A lysine on one of the target's helices lies in the middle of this site, met by side chains from two helices of a 90-residue minibinder. The target is a type II toxin-antitoxin system RelE/ParE family toxin from Enterobacterales. All structures and binding effects here come from computer models, not measurements.

Target sequence: MASKVLWADKALSDRETIFESNDKVSGLSYAKSEDAKIKRAVSTIKRNNKVGRNDLDERGYVYVLPKRYKILYRLTEDHIFIERVFY

Starting binder: MKKSRKDAMLALIDRAQRYAGRHGLPQKAVTFLKLARGSVENMGDDPSEDDALNAVEDLQEAVAALPDPEDRSELQGILDDLRRVRDARR

Backbone model:
Amino acid sequence: MASKVLWADKALSDRETIFESNDKVSGLSYAKSEDAKIKRAVSTIKRNNKVGRNDLDERGYVYVLPKRYKILYRLTEDHIFIERVFY
Amino acid sequence: MKKSRKDAMLALIDRAQRYAGRHGLPQKAVTFLKLARGSVENMGDDPSEDDALNAVEDLQEAVAALPDPEDRSELQGILDDLRRVRDARR
């Protein structure tokens, strides 16, 4: 079972963009809270690697936070690789 | 007086944020320092391993975003201290 989380550069950029947009529109506290939800979702994936839908290919998964974010991730032998965070 | 693990981690993140302001670090680093702080702020007095680890990972991304070796060295030192505090026995 994969136990280490790695973030693709594009996923980190997704988090950065989401944070900056939320901070601008709704303020720092809201932006932090929204990113915390993304991080807790990744913690859920870490505890249950196959929690998302396996819709892409053998190792590709999408975890959906209702009406908010979708997290695209892949499983490797050693890692959970977070590829994208869609708003 | 004993300080909580959360207070010690906040002090380290605060030190990194002050350095970032003084040295005009890239926006990506500034953003990930804010995200690291958010994870620490969400910790309770007995923080979960996930929240503490998230803070460490976000500081690590801030360090990775730095082009200047001297800035990387300074924040790497803070990151090392943050890992030590996270791993400290209670």

Mutations always refer to the binder. Each variant is built from and compared with the reference, the best design so far.

## F32L and L35F

Q: On binder helix 2, F32 rests against target L12, while L35 packs against target F19 and D35 and has a backbone hydrogen bond with target K39. Is binding lost with F32L plus L35F?

A: Yes, predicted binding declines sharply, and no reliable complex emerges. The swap may put bulk where it fits poorly, though either mutation could be responsible.

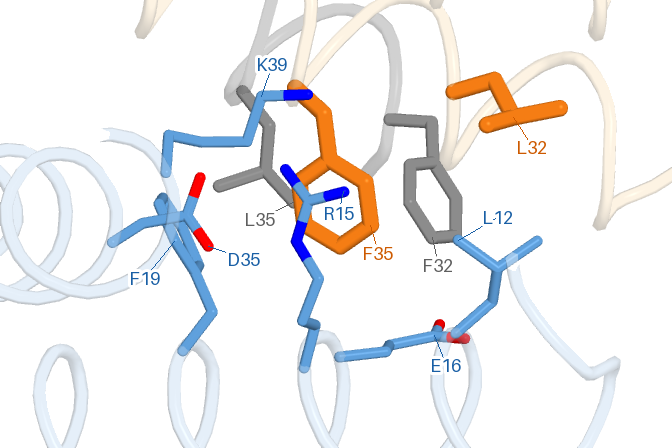
F32L and L35F with target L12, R15, E16, F19, D35 and K39, showing old side chains in gray, new ones in orange and target residues in blue. Throughout, dashed lines are the polar contacts of just the one model drawn; the discussion ignores those that don't recur across predictions.

## E41Q

Q: Binder E41, on helix 2, forms a salt bridge with target K32. Does E41Q improve binding?

A: No, it makes predicted binding much worse, leaving the binder's placement uncertain. Glutamine is similar in size but neutral, so the charge probably matters.

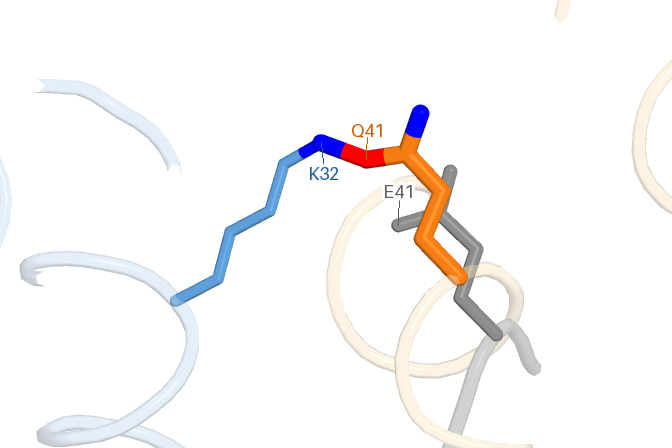
E41Q with target K32.

## Q27S and D58Q

Q: Binder Q27, on helix 2, grazes target E20. Binder D58, on helix 3, makes salt bridges with target R15 and K39, near the like-charged target D35. Does Q27S plus D58Q enhance binding?

A: No, it reduces predicted binding, with no dependable pose. Losing the salt bridges is the likelier cause, though the pair cannot establish that.

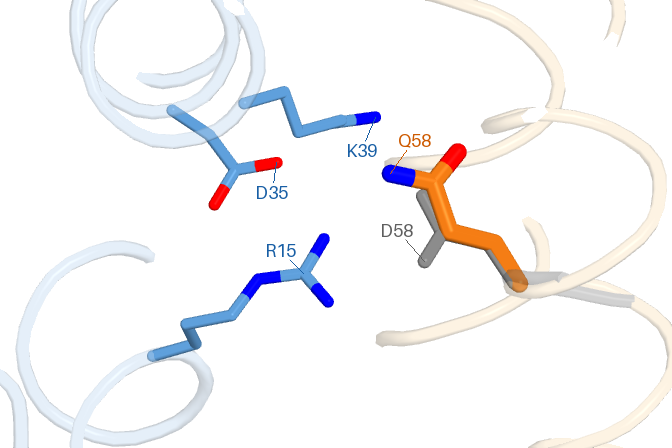
D58Q, overlaid on the reference pose, with target R15, D35 and K39.

## F32E

Q: Binder F32 contacts target L12. Does F32E represent an improvement?

A: No, a large predicted regression, without a convincing complex. A carboxylate is presumably a poor partner for leucine's nonpolar surface.

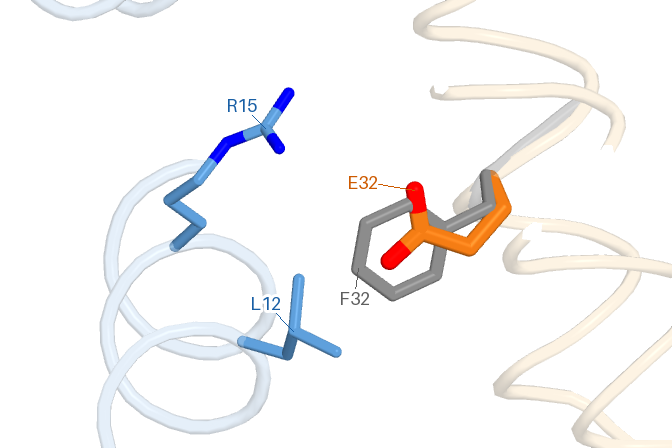
F32E, overlaid on the reference pose, with target L12 and R15.

## L35F

Q: Binder L35 sits against target F19 and D35. Is there any binding benefit from L35F alone?

A: None. It is a predicted liability, and the pose becomes uncertain. The ring may be too bulky here. The loss is smaller than with F32L included, suggesting that F32L does harm of its own.

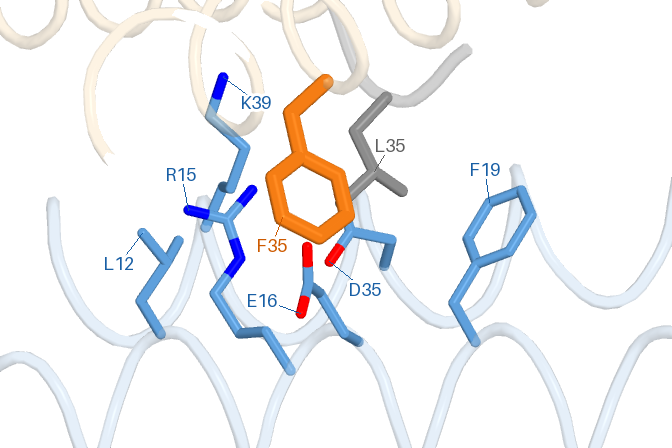
L35F with target L12, R15, E16, F19, D35 and K39.

## T31Y and E61M

Q: Binder T31, on helix 2, touches target E16 and F19 and hydrogen-bonds to target E20. Binder E61, on helix 3, leans on target L12. After T31Y and E61M, does the binder bind more or less avidly?

A: Far less avidly, the models predict, with no trustworthy arrangement. Tyrosine may crowd the site and break the hydrogen bond, but E61M could contribute.

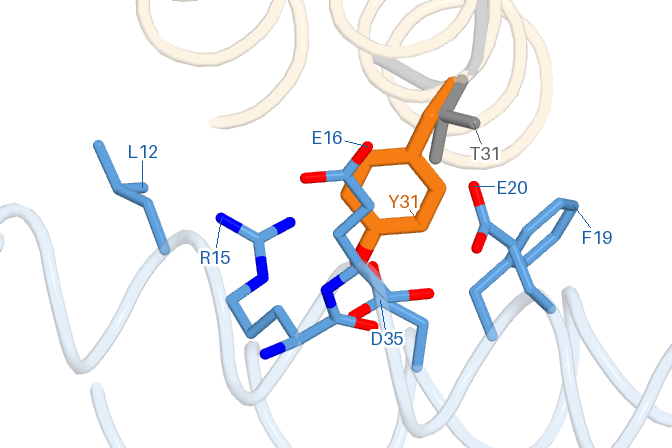
T31Y, overlaid on the reference pose, with target L12, R15, E16, F19, E20 and D35.

## N42M

Q: Binder N42, on helix 2, only just reaches target A36 and R40. Is binding lost with N42M?

A: No, predicted binding improves, and this variant becomes the reference. M42 packs against both residues and has a backbone hydrogen bond with target R40. Binder F32 also takes over from T31 in packing against target E16. The longer side chain probably spans the gap better.

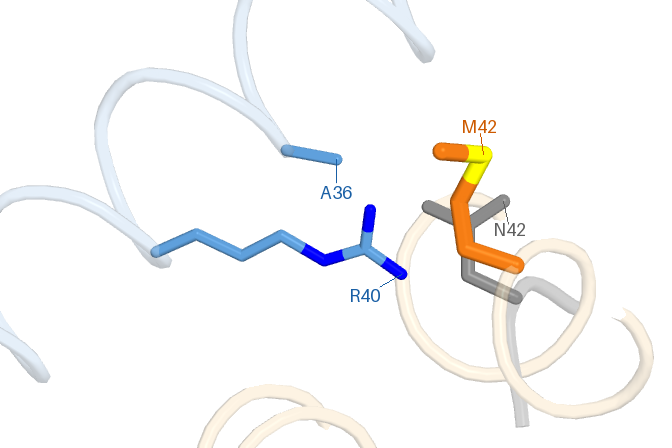
N42M with target A36 and R40.

## L35D and M42W

Q: Binder L35 contacts target F19, D35 and K39, and binder M42 meets target A36 and R40. Does L35D plus M42W improve binding?

A: No, predicted binding is far worse, and the binder cannot be placed confidently. Aspartate may be repelled by target D35, tryptophan may be too large, or both.

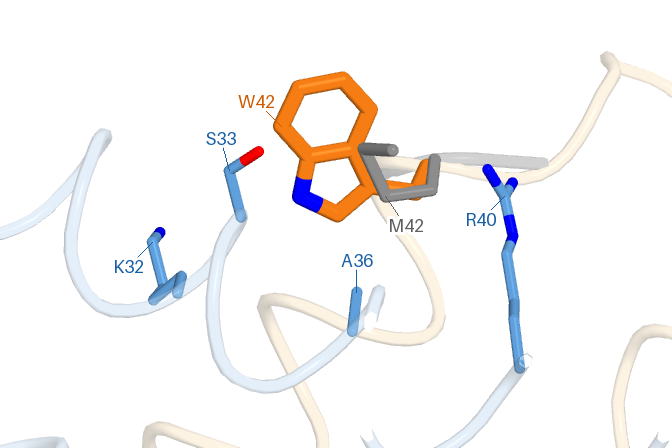
M42W, overlaid on the reference pose, with target K32, S33, A36 and R40.

## F32Q

Q: Binder F32 now lies against target L12 and E16. Does F32Q enhance binding?

A: No, it greatly reduces predicted binding and leaves no reliable pose. Neutral glutamine fares poorly just as glutamate does, which points to loss of the aromatic ring as the shared problem.

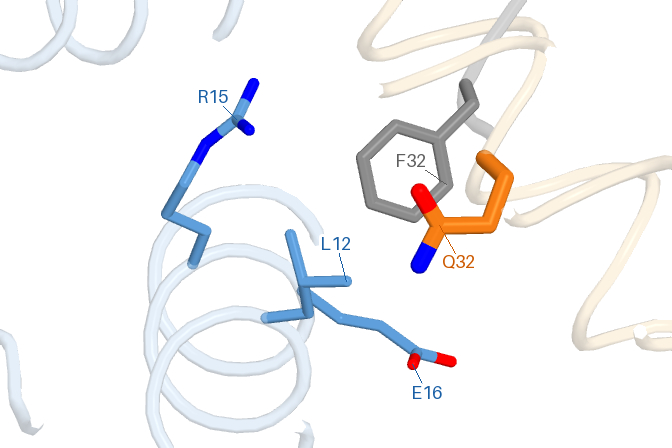
F32Q with target L12, R15 and E16.

## N54F

Q: Binder N54, on helix 3, rests on target K39. Does N54F represent an improvement?

A: Yes, a large predicted improvement, carried forward alongside N42M. F54 packs against target K39 and V42. Elsewhere, binder K34 gains contact with target L28, and binder D50 hydrogen-bonds to target S43. The ring likely suits the nonpolar patch formed by valine and lysine's hydrocarbon stem.

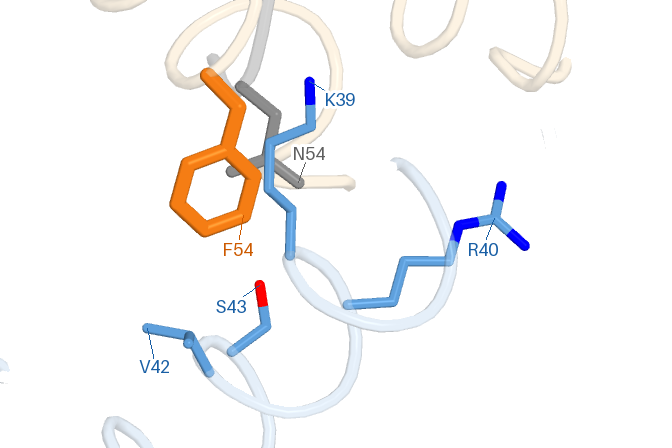
N54F with target K39, R40, V42 and S43.

## M42Q and L53Y

Q: Binder M42 contacts target A36 and R40, while binder L53, on helix 3, brushes target K46. Any binding benefit from M42Q with L53Y?

A: No predicted benefit and no harm, so the reference stands. Q42 keeps only target A36, and Y53 finds no lasting partner. Hydrogen bonds appear from binder T31 to target E20 and from binder E57 to target W7, perhaps offsetting the lost contacts.

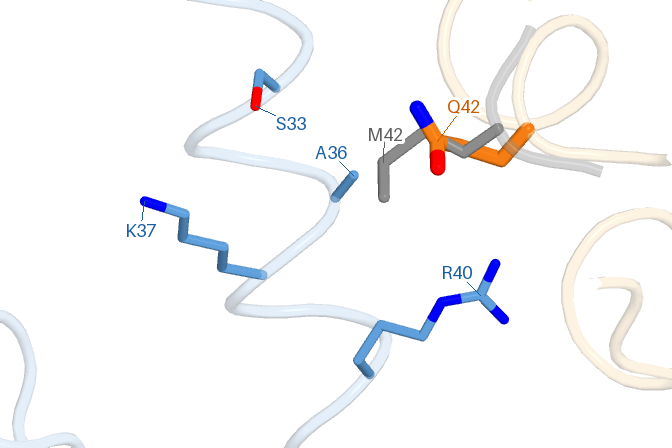
M42Q with target S33, A36, K37 and R40.

## L35K and F54Y

Q: Binder L35 packs against target F19 and D35, and binder F54 against target K39 and V42. After L35K and F54Y, is binding more or less avid?

A: Much less avid, by prediction, and the complex is poorly defined. Lysine may fit badly near the positive target R15 and K39, although the effect of tyrosine's hydroxyl cannot be separated out.

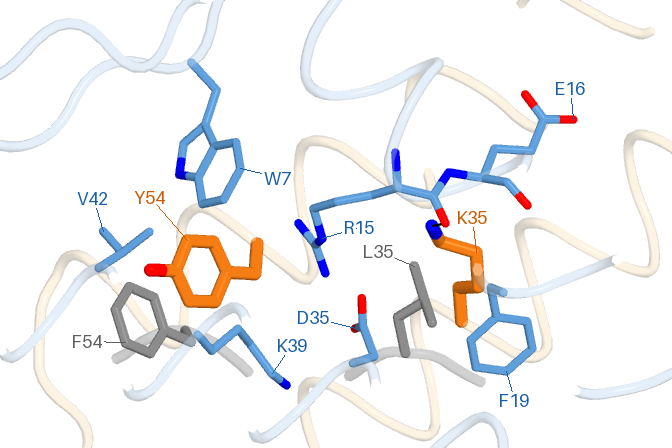
L35K and F54Y with target W7, R15, E16, F19, D35, K39 and V42.

## L35A and E61A

Q: Binder L35 still contacts target F19, D35 and K39, and binder E61 touches target L12. Is binding lost with L35A plus E61A?

A: No, a gain is predicted, and both mutations enter the reference. A35 keeps target F19 and the backbone bond with target K39 but leaves target D35, while A61 scarcely reaches target L12. Binder T31 now packs against and hydrogen-bonds to target E20, binder K34 forms a salt bridge with target D23, and binder M42 loses its contacts. Smaller side chains may let the helices settle differently, though neither mutation can be credited alone.

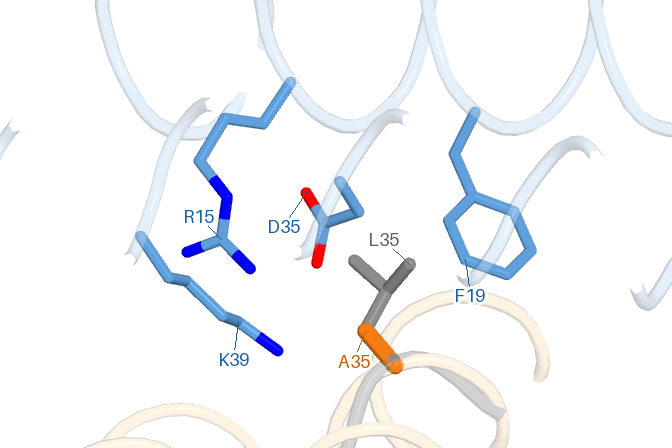
L35A with target R15, F19, D35 and K39.

## D51S

Q: Binder D51, on helix 3, makes a salt bridge with target R40. Does D51S improve binding?

A: No, it is predicted to be roughly neutral and is not kept. Serine makes no consistent target contact, so this bridge appears dispensable.

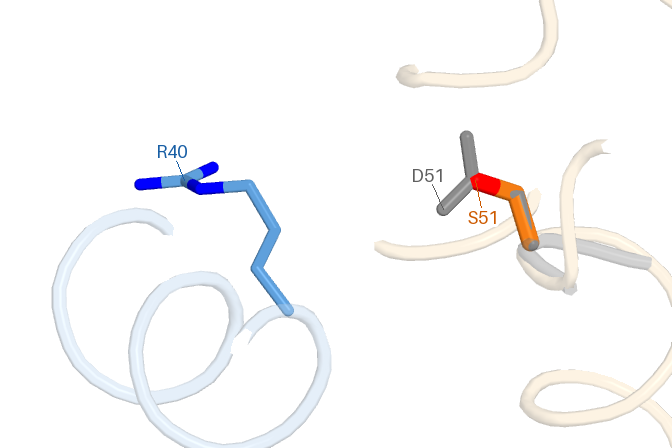
D51S with target R40.

## S48L

Q: Binder S48, in a loop, lightly touches target R40 and S43. Does S48L enhance binding?

A: No, computed binding is essentially unaltered, and the reference stays. Binder K28 gains a hydrogen bond to target S13, but the leucine holds no stable contact, probably lying too far out to help.

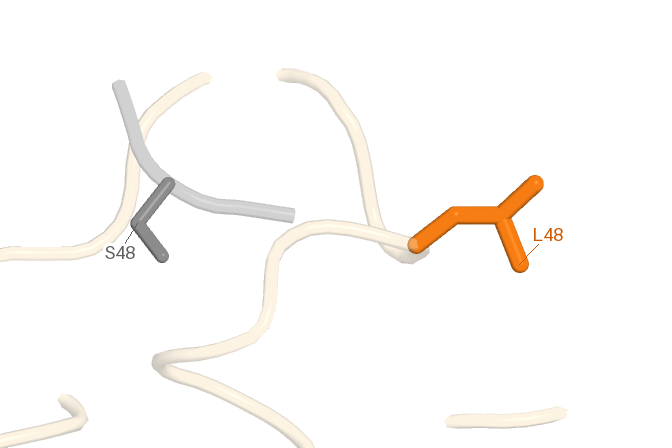
S48L, with the reference binder overlaid on the new pose and no target residue close enough to draw.

## Q27S

Q: Binder Q27 skims target E16 and E20. Does Q27S alone represent an improvement?

A: No, predicted binding is about the same, and the mutation is set aside. Serine skims the same residues, and binder K28 again bonds to target S13. This implicates D58Q in the earlier paired loss, although the reference has since changed.

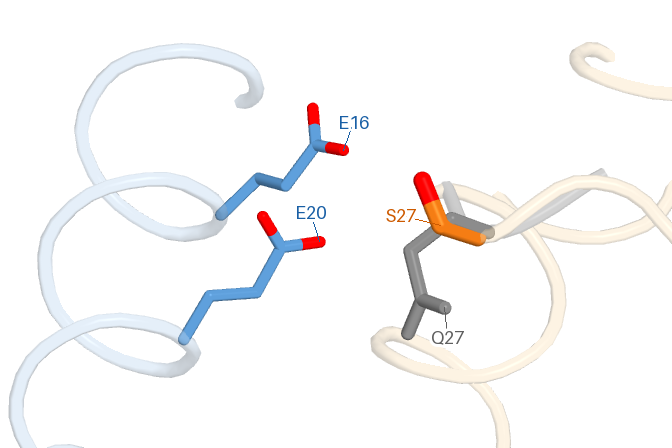
Q27S with target E16 and E20.

## D46W

Q: Binder D46, in the loop, makes marginal contact with target R40. Any binding benefit from D46W?

A: Neither benefit nor harm is predicted, so it is not retained. Tryptophan does pack against target R40, but an added contact at this edge apparently counts for little.

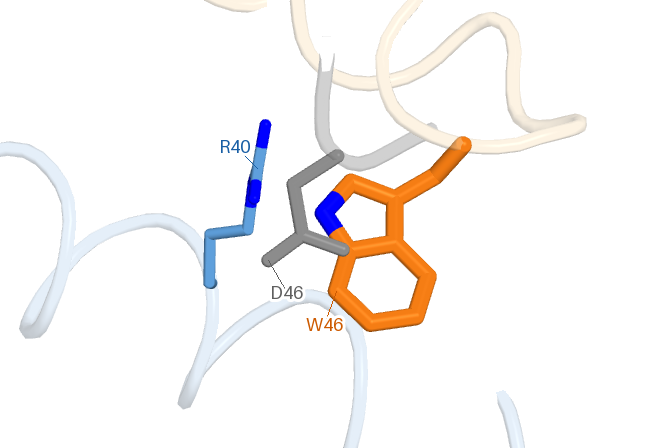
D46W with target R40, the reference binder overlaid on the new pose.

## What the predictions favor

The best design carries L35A, N42M, N54F and E61A. It has a confidently modelled interface and is predicted to bind far better than the start.

Final binder: MKKSRKDAMLALIDRAQRYAGRHGLPQKAVTFLKAARGSVEMMGDDPSEDDALFAVEDLQAAVAALPDPEDRSELQGILDDLRRVRDARR

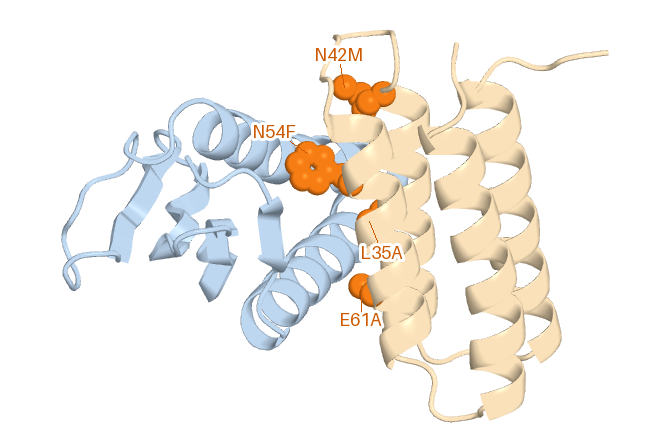
The final complex, with the target pale blue, the binder pale orange and side chains that differ from the start as orange spheres.

On binder helix 2, the predictions favor an aromatic F32 against target L12 and E16, and an acidic E41 facing target K32. The best design also has a small, polar T31 bonding to target E20, a basic K34 pairing with target D23, and a small A35 beside target F19. Methionine at binder position 42 helps when introduced, but its contacts do not persist.

On helix 3, they favor a hydrophobic F54 over target K39 and V42, and probably an acidic D58 between target R15 and K39. Binder D50 and E57 add hydrogen bonds to target S43 and W7, respectively. Alanine at binder position 61 is supported only together with A35.

The predictions argue against removing the ring at binder position 32, neutralizing 41 or enlarging 35. Paired mutations also warn, less firmly, against charge at 35, bulk at 31 and neutralizing 58. The substitutions tried at binder positions 27, 46, 48 and 51 make little predicted difference.